Student: The target is UPF0102 protein ATK06_1604 from Corynebacterium. Its site is an exposed strand and the helix lying beside it, and the binder is a 72-residue minibinder.

Target sequence: MTQLHTRGNTAQLKNQWMQELGRQGEAFVAGYYRDRGYRIIDMNVRYRCGEIDVIAQDVDNTVVFIEVKTRTTNDFGGVESVDHRKLRKLRAAATEWLRSRPWVECRFDVVALTVMGHHVGLGGEKHWLFNVDSYQGVECGAA

Starting binder: MEEKIREVKRLYSEGKKDEAVKVVFENIEEFKKYGNVYARLPPIDGIERVALLRVDENGEVSLFIFMFRTHR

The two are predicted to dock like this:
């Protein structure tokens, strides 16, 4: 029985839950990359033209601009549902971030977190069950 | 401070959740400055687990358990 994992209480509570996962999902992805050897440069970088969820750098000094997407099982998962407008905004924000810096190799990654359920643990901690789909080096068009 | 972060991560990786939380509370002011702690937990039946811990500006501890499988 997984009703508690997949059902919110009301539409308002479900919206709050998804907003919380959005915030925590970005922190999770930053840790996910750091655990794999990346250095986290910055998070939640906002410009008028767009925003960047996570900026990481690998050991070869390649800068990675990461878009974090949270979805339910009712959505398309992964990059197939990526809005081209969002990718253009991500590229524009990356261009702004790069403007004040020396030339660096860069790429764009999309990480999709597909929520399978959630519940509150015995100690009051919140548990999320999700699948991680990582799409490295996605095409965002020319900068 | 980095030593305390490593100790918390080690304790979580050994499944010693209560001891990890105790270290956080004993060093609460330092953890307030650090932000999110990402600590691996032992997997269950091939499902990866991570504790994501944050101490906010008021000293309140938030603990989230992320259980996940990695797909490409």

How do they meet?

Tutor: Structures and outcomes here are both computed, so a predicted interface's score settles each comparison, with no experiment behind it. The binder's third strand pairs with the target strand through backbone hydrogen bonds, from target K126 to V132. Side chains from the binder's sheet rest against the target helix around Q24, F28, Y32 and D35.

Student: The first round is K17Y, in the binder's second helix, where the lysine only grazes target E125. What happens?

Tutor: The score is about level. The tyrosine lies against E125, but that closer contact brings no evident benefit, and the starting sequence remains the working design.

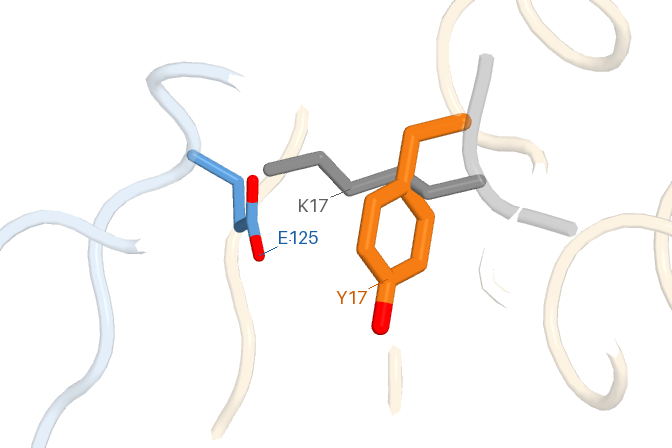
K17Y is shown near target E125, with the old binder laid onto the new pose, the old side chain gray, the new one orange and target residues blue. These views use one predicted model apiece and draw its polar contacts as dashes; the description keeps to bonds found in a majority of the models.

Student: What about F66L? This third-strand phenylalanine sits against target F28 and F130.

Tutor: Predicted binding is weaker, and the variant has no reliable placement on the target. Leucine is hydrophobic too, but probably cannot replace a broad ring among aromatic neighbors. F66 stays.

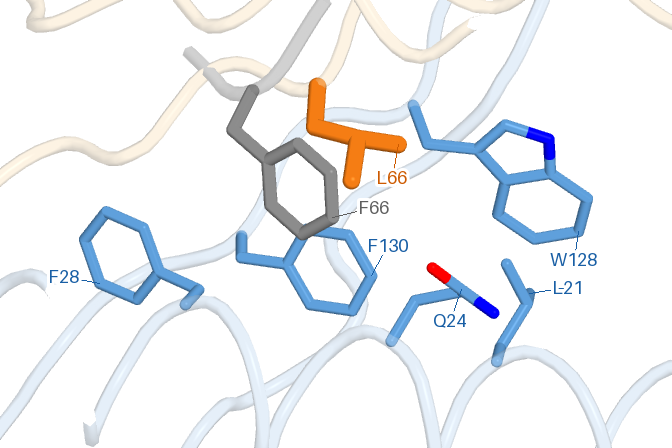
F66L is shown with target L21, Q24, F28, W128 and F130.

Student: On the same strand, binder F64 leans on target Q24 and W128. How does F64N do?

Tutor: It makes little difference and is not kept. Asparagine still touches both residues and hydrogen bonds to them, while binder S62 gains a hydrogen bond to Q24. Polar contacts may compensate for the missing ring.

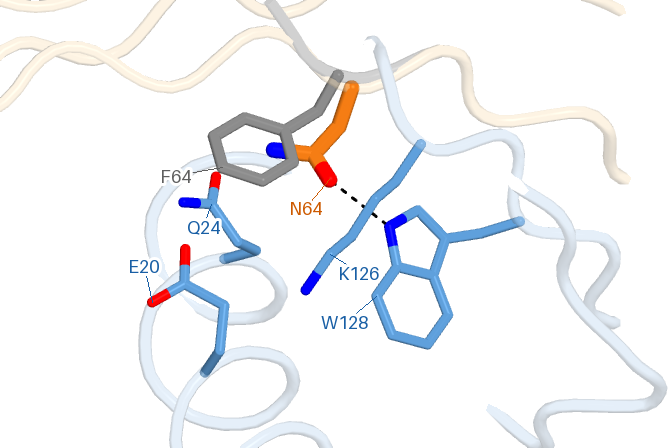
F64N is shown with target E20, Q24, K126 and W128.

Student: Next come R40H, L63F, F66L and R72V together. Binder R40, on the first strand, forms a salt bridge with target D35, and L63 pairs its backbone with target K126. F66 meets target F28 and F130, and the terminal R72 brushes target S134.

Tutor: This set scores below the working design, and its binding geometry is uncertain. F66L was harmful alone and could account for the decline, so the other substitutions cannot be judged.

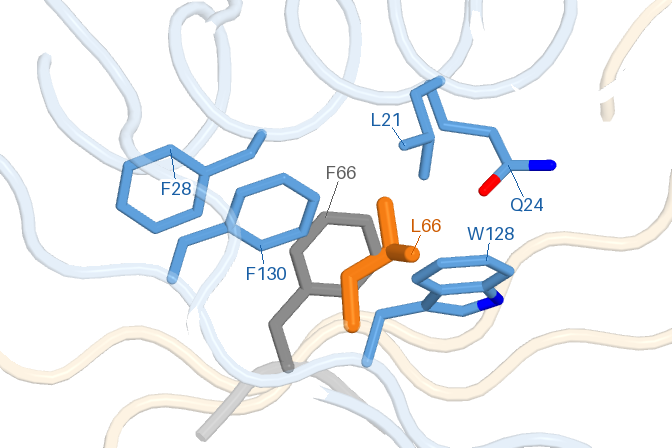
F66L, from this combination, is shown with target L21, Q24, F28, W128 and F130.

Student: And R40V, F64R, F68Y and H71N? Binder R40 bridges to target D35, and F64 touches Q24 and W128. Farther along the third strand, F68 nestles against target F28, Y32 and V132, while H71 just reaches D133.

Tutor: The variant comes out behind in the prediction, with no dependable pose to read contacts from. Losing a salt bridge or adding polar groups near hydrophobic surface might hurt, but no single substitution can be blamed.

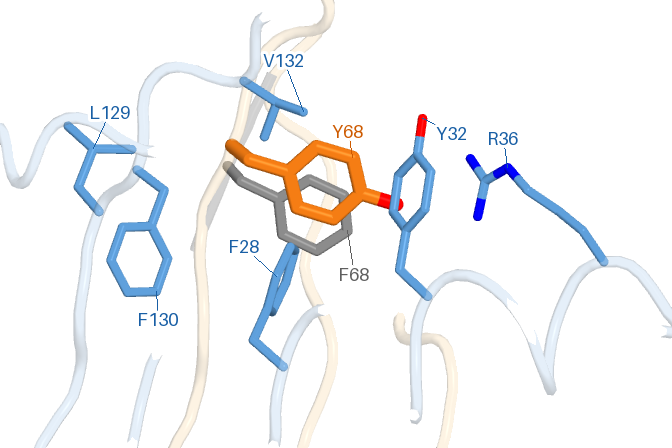
F68Y is shown with target F28, Y32, R36, L129, F130 and V132.

Student: Binder I65 pairs its backbone with target W128. What does I65V do?

Tutor: The prediction hardly moves, so I65 stays. Valine makes backbone hydrogen bonds with target K126 and W128 and touches H127. Both side chains suit a strand, which may explain the tolerance.

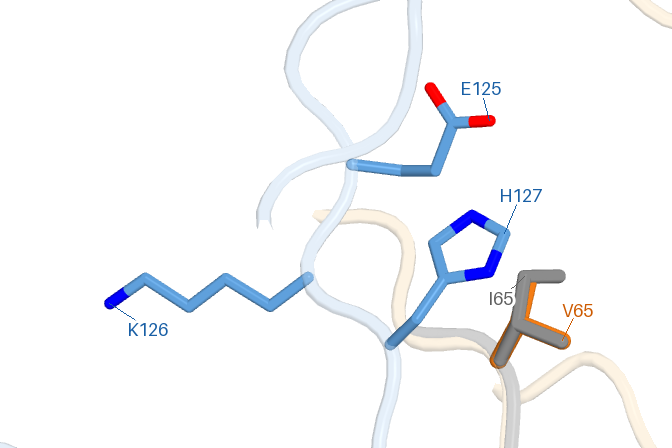
I65V is shown with target E125, K126 and H127.

Student: Now L63I, M67R, T70V and H71R, all on the third strand. L63 pairs with target K126, while M67 pairs with F130 and rests on L129. T70 has no lasting contact, and H71 skims target D133.

Tutor: Together they make a poorer predicted binder that cannot be placed with confidence. Arginine may sit badly beside hydrophobic target L129, but this round does not separate the effects.

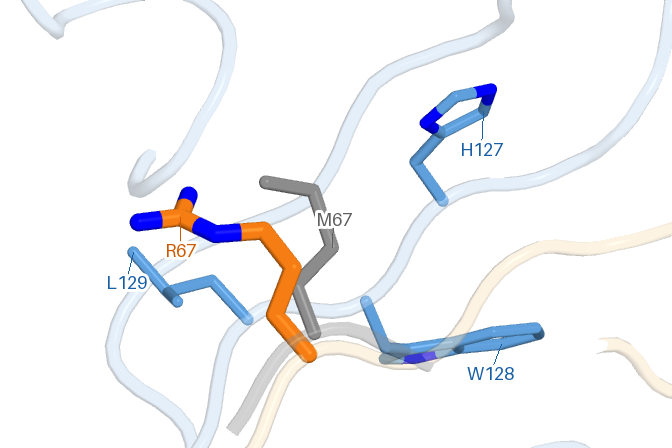
M67R is shown with target H127, W128 and L129, the variant laid onto the earlier design's pose.

Student: What about F25K, in the second helix? The phenylalanine makes no consistent contact with the target.

Tutor: Predicted binding is much stronger, and this becomes the working design. The lysine hydrogen bonds to the backbone of target G123, in a loop. Binder L52 gains contact with target F28, and binder F64 with target L21, while R40 loses its packing against D35. A flexible, positive side chain plausibly suits this loop near acidic E125 and helps the binder settle.

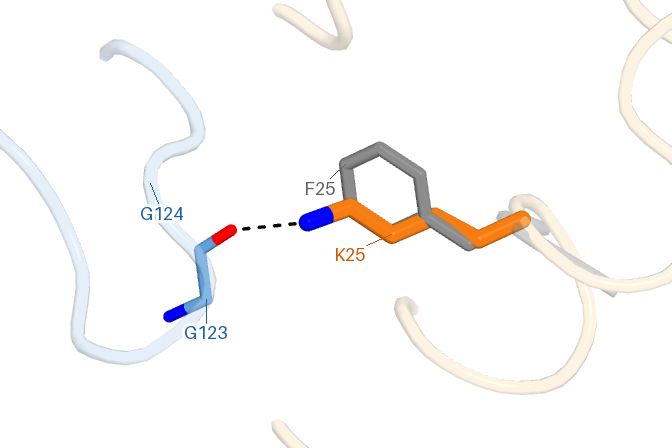
F25K is shown near target G123 and G124, with the old binder laid onto the new pose.

Student: Then F68I, replacing the ring that meets target F28, Y32 and V132?

Tutor: It scores far above the working design and is carried forward. Isoleucine keeps those neighbors, and binder R69 and H71 gain backbone hydrogen bonds with target S134, although the F64 contact with L21 disappears. The smaller, strand-favoring side chain probably lets the strands pair over a longer stretch.

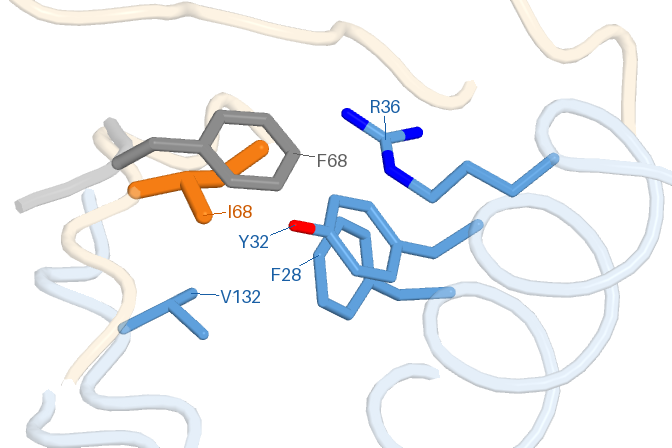
F68I is shown with target F28, Y32, R36 and V132.

Student: Binder F64 now lies against target Q24, W128 and F130. How does F64Y fare?

Tutor: It roughly ties and is not adopted. Tyrosine retains that packing and hydrogen bonds to target E20, but binder R54 loses its salt bridge to E20. The gain and loss may cancel.

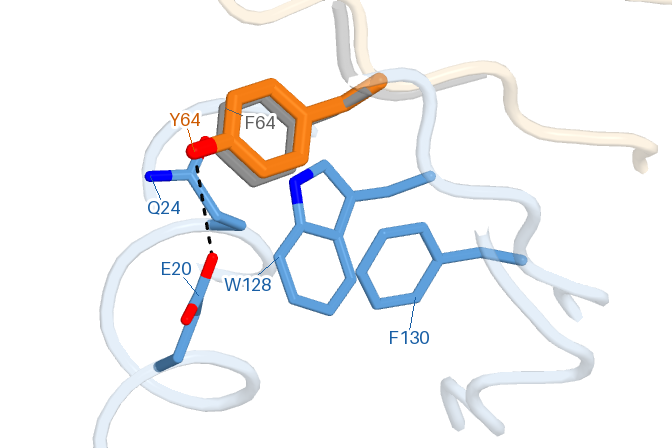
F64Y is shown with target E20, Q24, W128 and F130.

Student: And R40H alone? The arginine has its salt bridge with target D35 and also sits near positive R36.

Tutor: Predicted binding is essentially unchanged, so R40 remains. Histidine hydrogen bonds to D35, and binder E48 ends up near that same acidic residue. Relief from R36 may be offset by the lost bridge and this new repulsion.

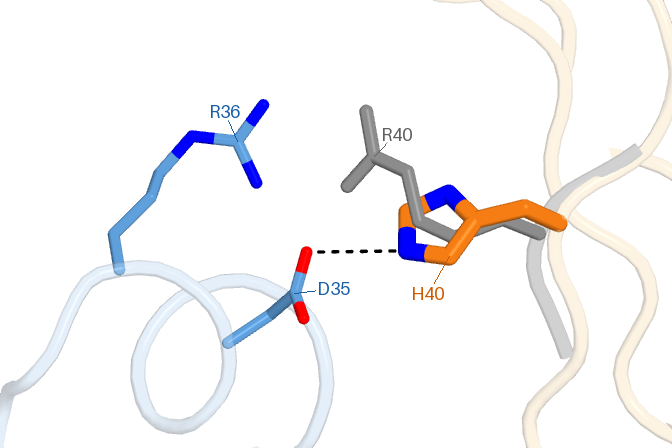
R40H is shown with target D35 and R36.

Student: Binder F66 is now surrounded by target F28, L113, F130 and V132. What comes of F66W?

Tutor: It is far inferior by the score, and no trustworthy arrangement emerges. Tryptophan is aromatic, but probably too bulky for this pocket.

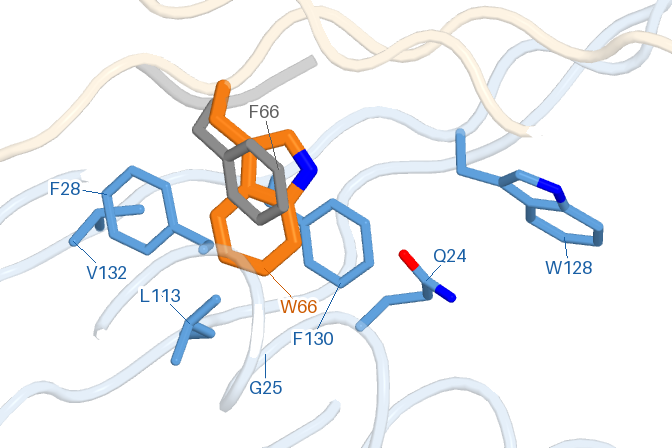
F66W is shown with target F28, L113, W128, F130 and V132, the variant laid onto the earlier design's pose.

Student: The next round combines S62T, F64M, I65Y and M67N. S62 lightly touches target K126 and W128, and F64 contacts Q24, W128 and F130. I65 pairs with target W128 and F130 and rests on L129, while M67 pairs with F130 and V132.

Tutor: The combination comes out ahead in the prediction and becomes the working design. T62 remains peripheral, M64 keeps the ring's neighbors, and Y65 and N67 preserve the backbone pairing. Y65 gives up the L129 contact, while N67 adds a hydrogen bond to target N131.

Elsewhere, binder K25 trades its G123 hydrogen bond for a salt bridge with target E125, which binder V21 no longer packs against. Binder E60 also bridges to target K126. The new polar contacts may explain the gain, but the credit belongs to the whole set.

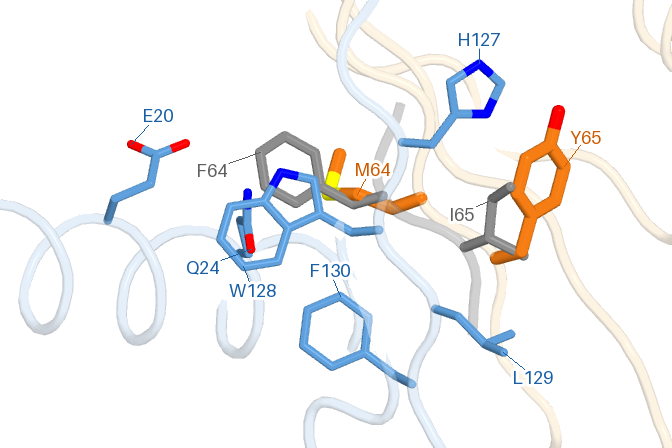
I65Y and F64M are shown with target E20, Q24, H127, W128, L129 and F130.

Student: What does F66D do, where the ring still contacts target F28, L113, F130 and V132?

Tutor: It gives a much poorer predicted binder, with no convincing pose. Aspartate removes the ring and would put a charge among hydrophobic side chains, which is likely costly.

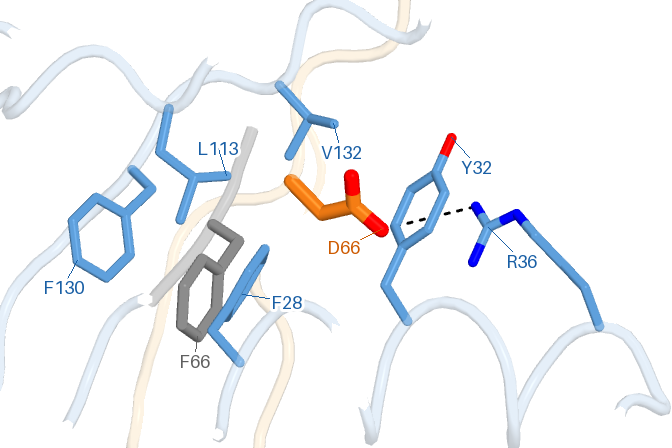
F66D is shown with target F28, Y32, R36, L113, F130 and V132.

Student: On the second strand, binder E48 forms a salt bridge with target R36. What about E48Q?

Tutor: That scores below the working design, so E48 stays. Glutamine hydrogen bonds to R36 but lacks the complementary charge, the likely reason for the drop. Binder D18 also approaches like-charged target E125. The V21 contact with E125 and the K25 bond to G123 return, apparently without making up the difference.

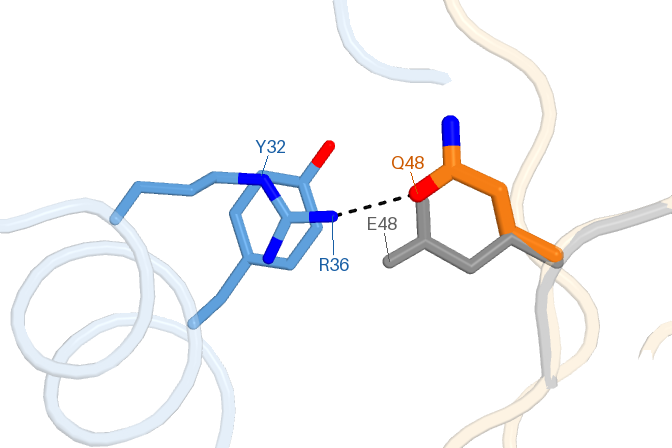
E48Q is shown with target Y32 and R36.

Student: And F66V, at the phenylalanine lying among target F28, L113, F130 and V132?

Tutor: Predicted binding is far weaker. Valine touches F28, F130 and V132 but no longer reaches L113, suggesting an underfilled pocket. Binder K25 regains its bond to target G123, which does not rescue the variant.

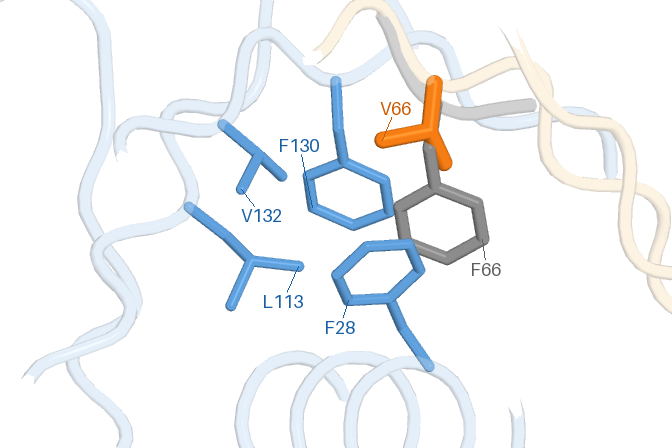
F66V is shown with target F28, L113, F130 and V132.

Student: On the first strand, binder Y38 covers target G31, Y32 and D35. How does Y38H compare?

Tutor: They score about alike, and Y38 is retained. Histidine keeps only the G31 contact, while binder E48 now touches and hydrogen bonds to target Y32, and binder R40 nears positive R36. E48 may take over part of the tyrosine's role.

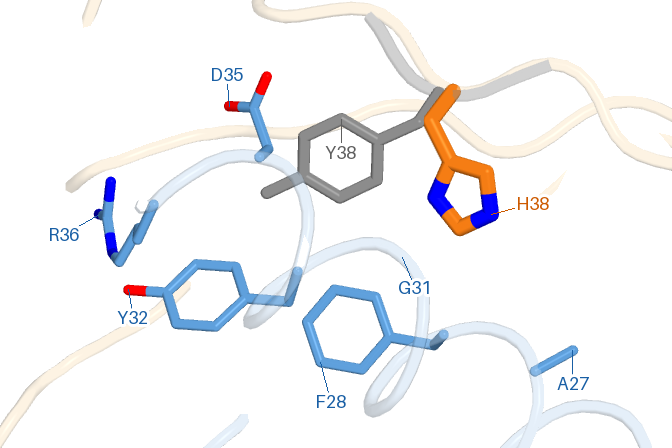
Y38H is shown with target A27, F28, G31, Y32, D35 and R36.

Student: Which design is best overall?

Tutor: The one carrying F25K, F68I and the set of S62T, F64M, I65Y and M67N. It is far superior to the start by the score, and its interface is predicted with confidence.

Final binder: MEEKIREVKRLYSEGKKDEAVKVVKENIEEFKKYGNVYARLPPIDGIERVALLRVDENGEVTLMYFNIRTHR

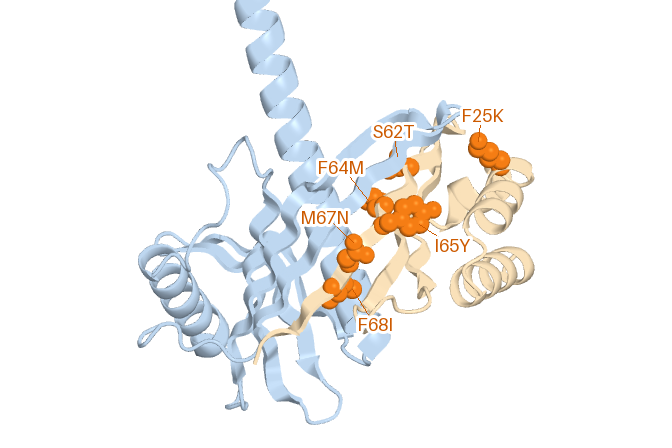
The whole final complex is shown with the target pale blue, the binder pale orange and side chains that differ from the start as orange spheres.

Student: So what does this target want from a binder?

Tutor: The predictions favor a strand, here binder V61 to H71, that pairs with target K126 through S134 and turns hydrophobic side chains toward the neighboring helix. Binder position 66 favors phenylalanine, among target F28, L113, F130 and V132, while position 68 prefers isoleucine to phenylalanine. Position 64 is more permissive, accepting asparagine or tyrosine, and histidine is tolerated at 38 or 40. M64, Y65 and N67 are supported only as a group with T62.

Around that core, the predictions favor complementary charges, especially lysine at binder 25 near target G123 and E125, and glutamate at binder 48 opposite target R36. They argue against neutralizing E48, and most consistently against making F66 smaller, larger or charged.